User: The target is a YtxH domain-containing protein, possibly one domain of it: MASIRDLKKNVNDVLGNIIDAVYIVEATSGNKVSKEGEKIIDDAIGTFDELITKINQKKVENRKAHLKEVRDDLEKKATALVEKVNALGE

The starting binder is a nanobody: EVQLVESGGGLVKPGGSLRLSCAASGRTSGLRNMAWFRQAPGKEREFVSAIDPYGRTKYADSVKGRFTISRDNAKNSLYLQMNSLRAEDTAVYYCAAADTIGLYSSPEGYDYWGQGTLVTVSS

Co-folded model of the target and the binder:
Amino acid sequence: MASIRDLKKNVNDVLGNIIDAVYIVEATSGNKVSKEGEKIIDDAIGTFDELITKINQKKVENRKAHLKEVRDDLEKKATALVEKVNALGE
Amino acid sequence: EVQLVESGGGLVKPGGSLRLSCAASGRTSGLRNMAWFRQAPGKEREFVSAIDPYGRTKYADSVKGRFTISRDNAKNSLYLQMNSLRAEDTAVYYCAAADTIGLYSSPEGYDYWGQGTLVTVSS
């Protein structure tokens, strides 16, 4: 089973890659990030804070199931954010 | 694994300017956010400013409009241009850095710290 440190790193890396992608996509459209791009970045950071808080919860009935829920939530939310990034590029 | 070294502190008169630098070395490829904090005698360490790899910034209200944070990603260097300095800006200024994506204003959001550089604003 991957450590909590590894899960936190994965959450950070996945959401950080989404932020990087916003900047890459919008570099071809002008000199600054659009309002839509900024919302994606803010949502990624908000998702990071939410998931880290969930990982740090101590009073859970089933730690293994709780952390699986975090991984599933990351995948769901990251997929939605990627789709929004793709929409920026048309 | 990441080392931060501040420089540029010194004695300056009120109304003056000073530019701080911070050089990051070691395992810097994962760094995301860099920040300046300061600590005056008898006070807790307080947030000054932060910047992400893409130039998004955050400033404490007390320095907004007077201080400008910037970074050079190729040199792994962080800068703080301090203008219109006041006596209350007197403090040890610390460079901080983190691998995480959030621009945090609390010290707990940062993993790496420098040893600090003293800024004294006095007549």

Where do they meet?

Advisor: On a helical surface of the target, where hydrophobic Ile19, Ile41, Ile45 and Phe48 lie among Asn12, Tyr23 and the acidic Asp20, Glu38, Asp42 and Asp49. All three CDR loops of the nanobody take part. Numbering is sequential along each chain, not by an antibody scheme. The structures and binding effects described here may be plausible, but all are computed rather than measured.

User: What do the binder substitutions Y54W and R56K do together?

Advisor: In CDR2, Tyr54 hydrogen-bonds to target Asp20 and rests against it and Tyr23, while Arg56 touches target Ile41 and forms a salt bridge with Asp42. The pair is expected to hurt badly. No reliable pose emerges, and this trial cannot separate the two effects.

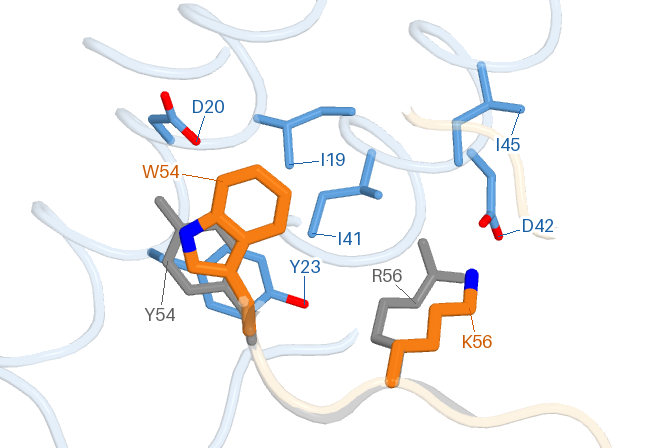
Y54W and R56K overlaid on the earlier pose near target Asp20, Tyr23 and Asp42, with old side chains gray, new ones orange and target residues blue. In every panel, a dashed line is a polar contact in that particular model; some don't hold up in repeat predictions, and the text doesn't count them.

User: And Y54F alone?

Advisor: This removes the hydroxyl that bonds to target Asp20. The calculation strongly disfavors it and cannot place the binder with confidence, suggesting that an aromatic ring alone is insufficient.

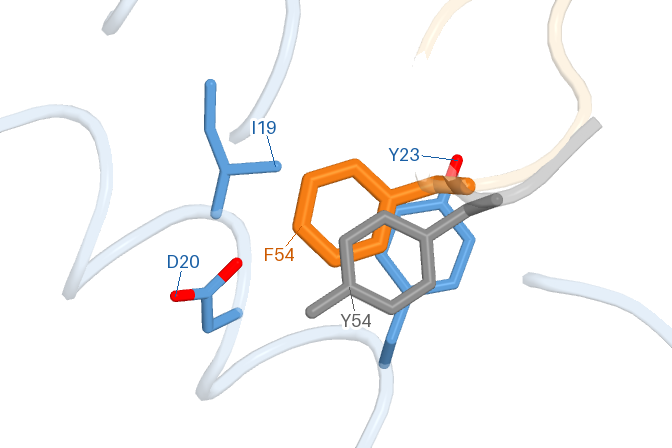
Y54F overlaid on the earlier pose beside target Ile19, Asp20 and Tyr23.

User: What about Y54K?

Advisor: A flexible cation replaces the ring lying against target Asp20 and Tyr23. This is expected to hurt greatly. There is no dependable pose, so an opposite charge near Asp20 apparently cannot stand in for tyrosine.

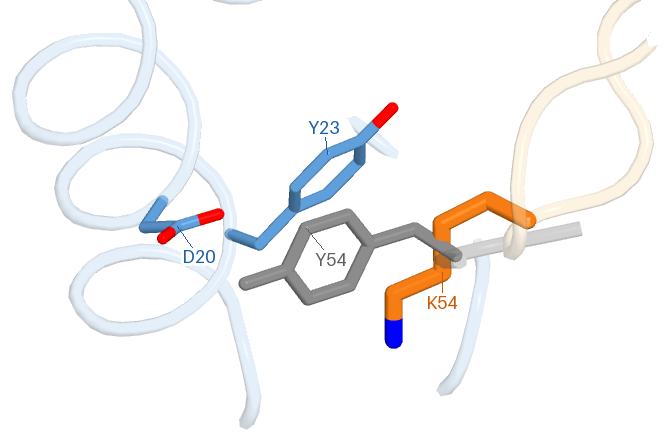
Y54K beside target Asp20 and Tyr23.

User: How does D99E fare?

Advisor: Asp99, in CDR3, has a backbone hydrogen bond to target Asn12. The substitution is expected to help and joins the parent sequence, the running best on which each trial is built and judged. Glu99 keeps the same bond, so the contacts leave the gain unexplained.

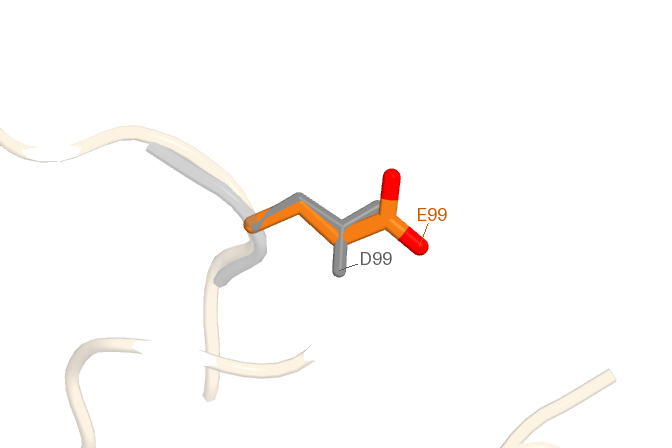
D99E, with no target residue close enough to draw.

User: What happens with R32K and R56K?

Advisor: Arg32, in CDR1, touches target Gly16, bonds to its backbone and pairs with Asp20; Arg56 meets target Ile41 and Asp42. The combination is strongly disfavored by the calculation. Both lysines form salt bridges, but the pose shifts. Despite new contacts elsewhere, binder Tyr54 loses target Asp20 and binder Glu99 loses target Asn12. Preserving charge seems insufficient to preserve the fit.

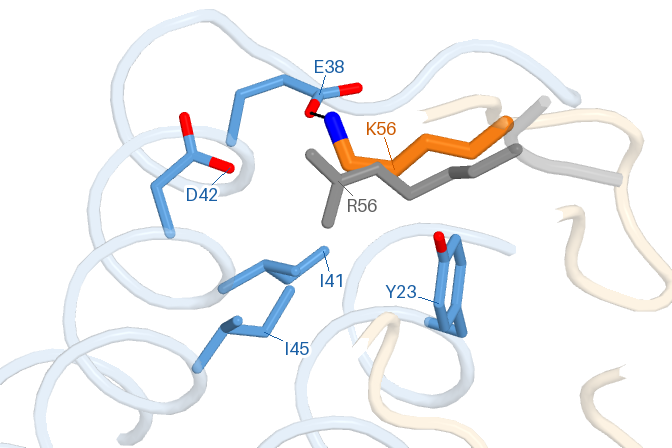
R56K near target Glu38, Ile41 and Asp42.

User: And I101V with L103G?

Advisor: In CDR3, Ile101 contacts target Leu15, Ile19, Ile45 and Phe48 and has a backbone bond to Asn12. Leu103 has no lasting contact. The calculation favors the pair, and both enter the parent sequence. Val101 retains target Asn12, Ile19 and Phe48, while Gly103 gains a backbone bond to target Asp49, which binder Tyr104 releases. Binder Asp52 now bonds to target Tyr23, and binder Thr100 touches target Asn12. Smaller residues may let the loop settle differently, though neither earns separate credit.

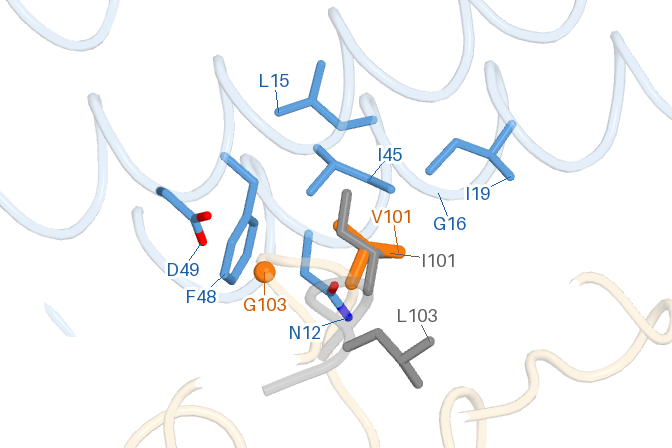
I101V and L103G near target Asn12, Ile19, Phe48 and Asp49.

User: What does G30S do?

Advisor: Gly30, in CDR1, makes no persistent target contact. The substitution is expected to make little difference and is not kept. Serine finds no steady partner either.

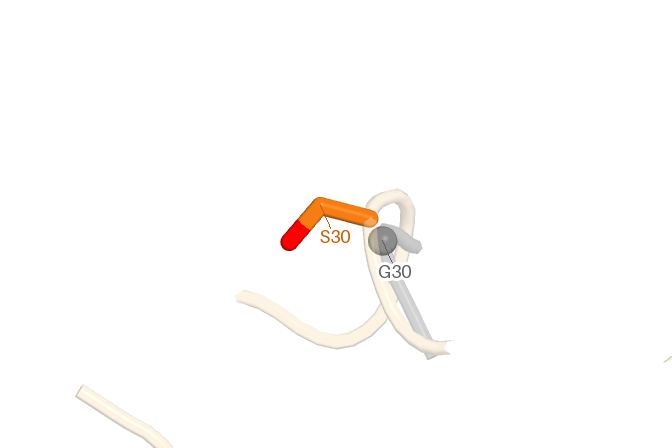
G30S, with no target residue near enough to show.

User: How about T100L with G102T?

Advisor: In CDR3, Thr100 rests on target Asn12 and Phe48, while Gly102 grazes target Ile45, Phe48 and Asp49. These substitutions are expected to hurt substantially. Leu100 keeps only Asn12, and Thr102 touches Phe48. Binder Arg32 and Tyr54 lose some packing, and Glu99 its backbone bond, so the added bulk may disturb the wider interface.

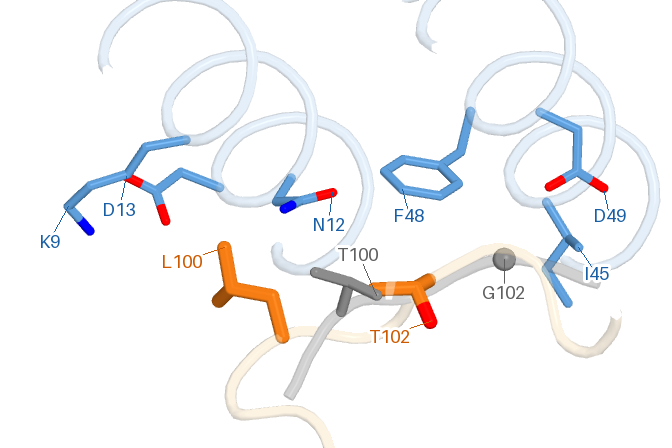
T100L and G102T near target Asn12, Ile45, Phe48 and Asp49.

User: What about R56V?

Advisor: In the parent sequence, Arg56 bridges to target Glu38 and Asp42 and lies against Ile41. Valine is disfavored by the calculation. It touches only target Tyr23, and the lost salt bridges probably account for the cost.

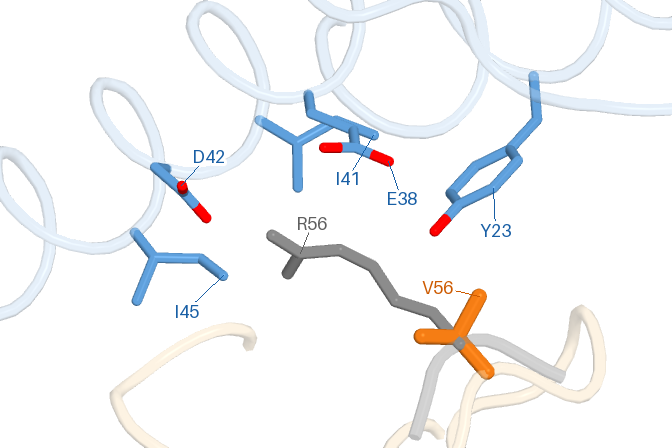
R56V near target Tyr23, Glu38, Ile41 and Asp42.

User: And T100N?

Advisor: Thr100 contacts target Asn12 and Phe48. The calculation is about neutral, so the parent sequence stays. Asn100 keeps Phe48, although binder Asp52 loses its bond to target Tyr23. Another small polar residue seems acceptable here.

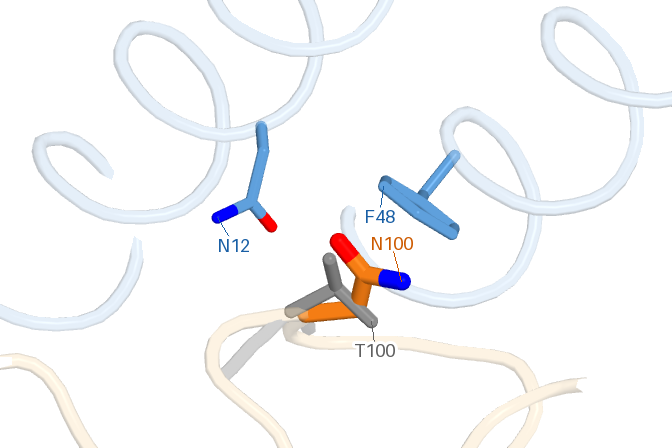
T100N beside target Asn12 and Phe48.

User: What comes of Y54V with R56K?

Advisor: Tyr54 engages target Asp20 and Tyr23, and Arg56 engages target Glu38, Ile41 and Asp42. The pair is expected to hurt severely. No convincing pose results, plausibly in part because valine offers neither a ring nor a side-chain hydrogen bond.

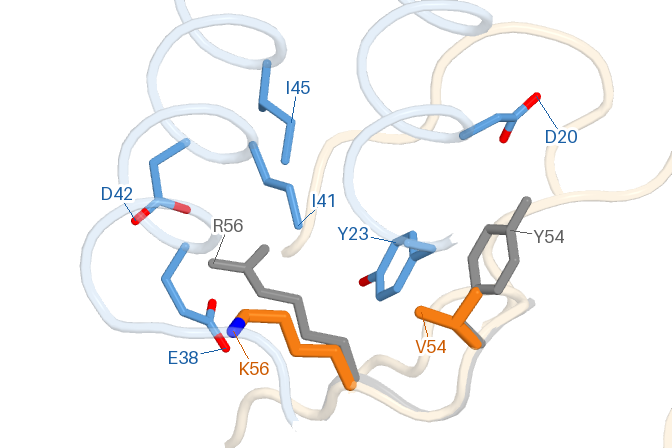
Y54V and R56K overlaid on the earlier pose near target Asp20, Tyr23, Glu38 and Asp42.

User: And Y54F with R56W?

Advisor: These replace the side chains bonding to target Asp20, Glu38 and Asp42. The calculation strongly disfavors them. Phe54 still lies against target Asp20 and Tyr23, and Trp56 against target Tyr23 and Ile41, but the hydrogen bond and salt bridges vanish. Packing apparently cannot compensate.

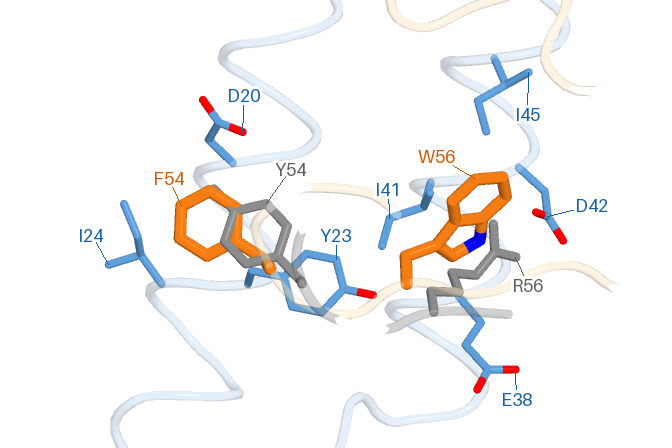
Y54F and R56W near target Asp20, Tyr23, Ile41 and Asp42.

User: What about R56W with K58Y?

Advisor: Arg56 pairs with target Glu38 and Asp42, while its CDR2 neighbor Lys58 only brushes Asp42. This is expected to hurt greatly. The pose is uncertain, but removing two positive charges beside an acidic patch is a likely cause.

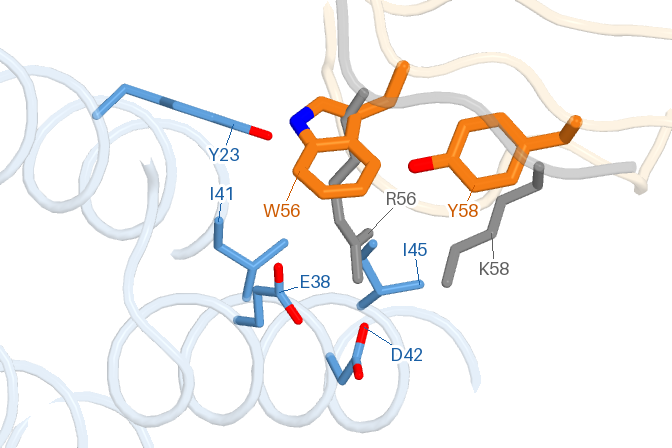
R56W and K58Y near target Glu38, Ile41 and Asp42.

User: How does Y54H fare?

Advisor: Tyr54 supplies a hydrogen bond to target Asp20 and packing against it and Tyr23. Histidine is expected to change little and is not adopted. It keeps the Asp20 bond and the Tyr23 contact, though binder Asp52 loses its own bond to Tyr23. Given the phenylalanine and lysine results, this position seems to suit a ring with a well-placed donor.

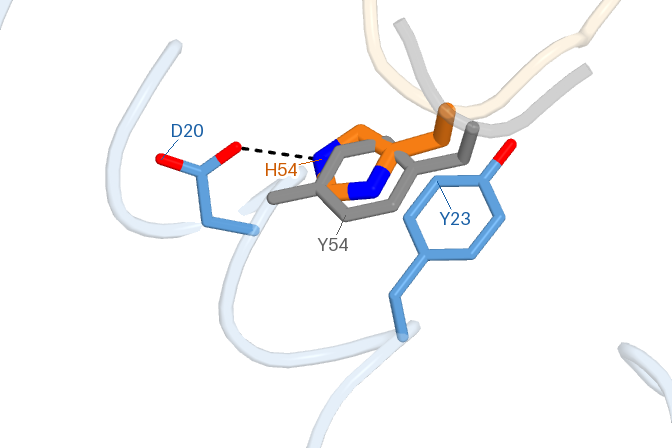
Y54H beside target Asp20 and Tyr23.

User: What do D52K and K58I do?

Advisor: In CDR2, Asp52 hydrogen-bonds to target Tyr23, and Lys58 skims target Asp42. The pair is heavily disfavored by the calculation. Without a trustworthy pose, the contacts offer no explanation.

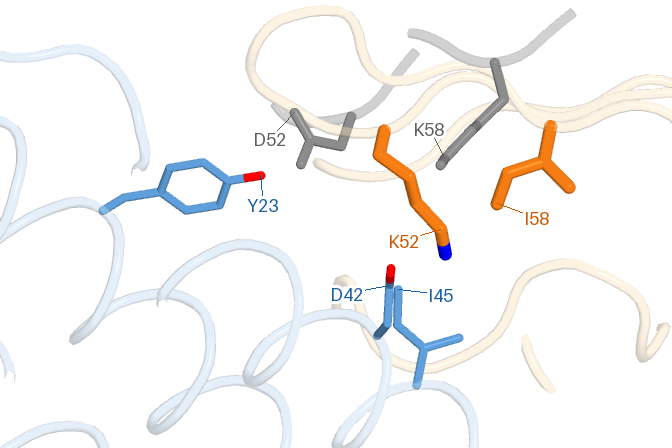
D52K and K58I near target Tyr23, Asp42 and Ile45.

User: And D52Y with G102I?

Advisor: Asp52 bonds to target Tyr23, and Gly102 sits just within reach of target Ile45, Phe48 and Asp49. The substitutions are expected to hurt badly. No clear pose forms, perhaps because one or both larger side chains crowd the interface.

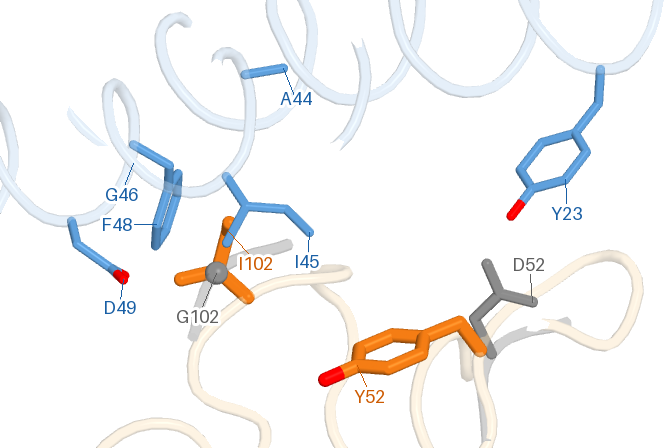
D52Y and G102I overlaid on the earlier pose near target Tyr23, Ile45, Phe48 and Asp49.

User: How about D52F with R56K?

Advisor: Asp52 meets target Tyr23, while Arg56 spans target Glu38, Ile41 and Asp42. The calculation disfavors this by a wide margin. Phe52 touches target Ile45 instead, and Lys56 retains only Asp42. The lost polar contacts may matter, but neither substitution is isolated.

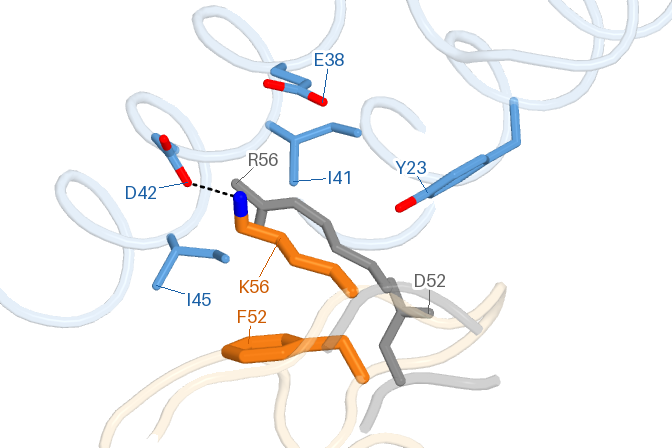
D52F and R56K near target Tyr23, Glu38, Asp42 and Ile45.

User: What happens with T100D and Y104V?

Advisor: Thr100 touches target Asn12 and Phe48, whereas Tyr104, also in CDR3, has no steady partner in the parent sequence. The pair is expected to help, and both are carried forward. Asp100 keeps Phe48, and Val104 lightly brushes target Ile45. These contacts do not explain the improvement.

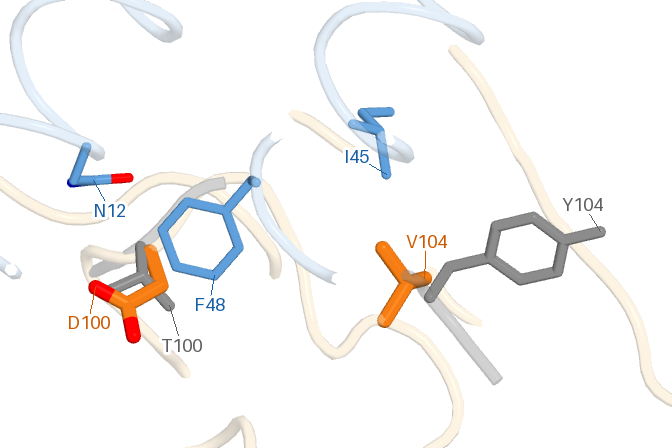
T100D and Y104V near target Asn12, Ile45 and Phe48.

User: And P53K with S105E?

Advisor: Neither Pro53 in CDR2 nor Ser105 in CDR3 consistently touches the target. The calculation shows no clear preference, leaving the parent sequence unchanged. Lys53 gains a salt bridge to target Asp20, binder Tyr54 reaches target Ile19, and Glu105 stays unengaged. Perhaps Asp20, already partnered, has little more to offer.

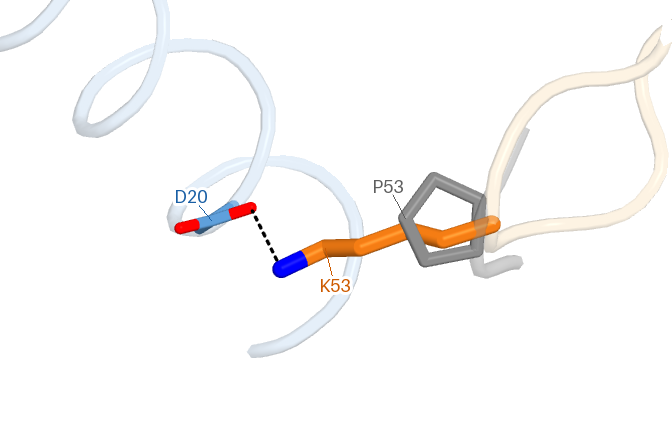
P53K beside target Asp20.

User: Which design is best overall?

Advisor: The one carrying D99E, T100D, I101V, L103G and Y104V, which has a confidently predicted interface and is strongly favored over the start: EVQLVESGGGLVKPGGSLRLSCAASGRTSGLRNMAWFRQAPGKEREFVSAIDPYGRTKYADSVKGRFTISRDNAKNSLYLQMNSLRAEDTAVYYCAAAEDVGGVSSPEGYDYWGQGTLVTVSS

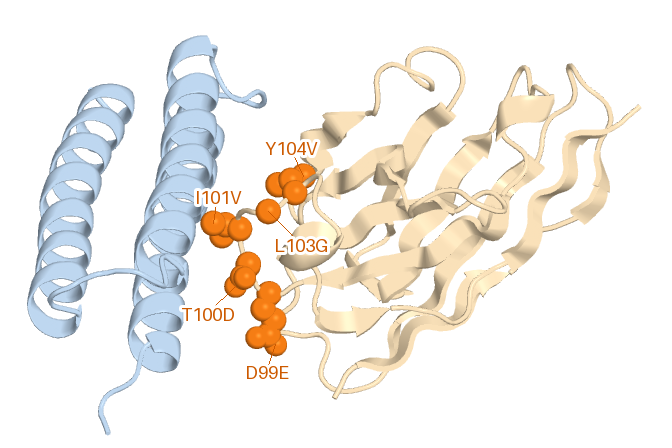
The final complex, with the target pale blue, the binder pale orange and side chains that differ from the start as orange spheres.

User: What does this target want from a binder?

Advisor: The predictions favor polar partners for its acidic residues around a compact hydrophobic contact. Binder Arg32 pairs with target Asp20, and binder Arg56 with target Glu38 and Asp42. Binder position 54 suits tyrosine or histidine, rings that bond to target Asp20 while lying against Tyr23. Binder Asp52 also bonds to Tyr23, although that bond can be lost at little predicted cost.

In CDR3, the favored arrangement has Val101 against target Ile19 and Phe48, a small polar or acidic residue at 100, and backbone bonds from Glu99 and Val101 to target Asn12 and from Gly103 to target Asp49.

The predictions argue against losing the ring or donor at binder position 54, or the salt bridges at 56. They also disfavor lysine at 32 or 56 and larger residues at 52 or 102, though that evidence comes only from paired substitutions.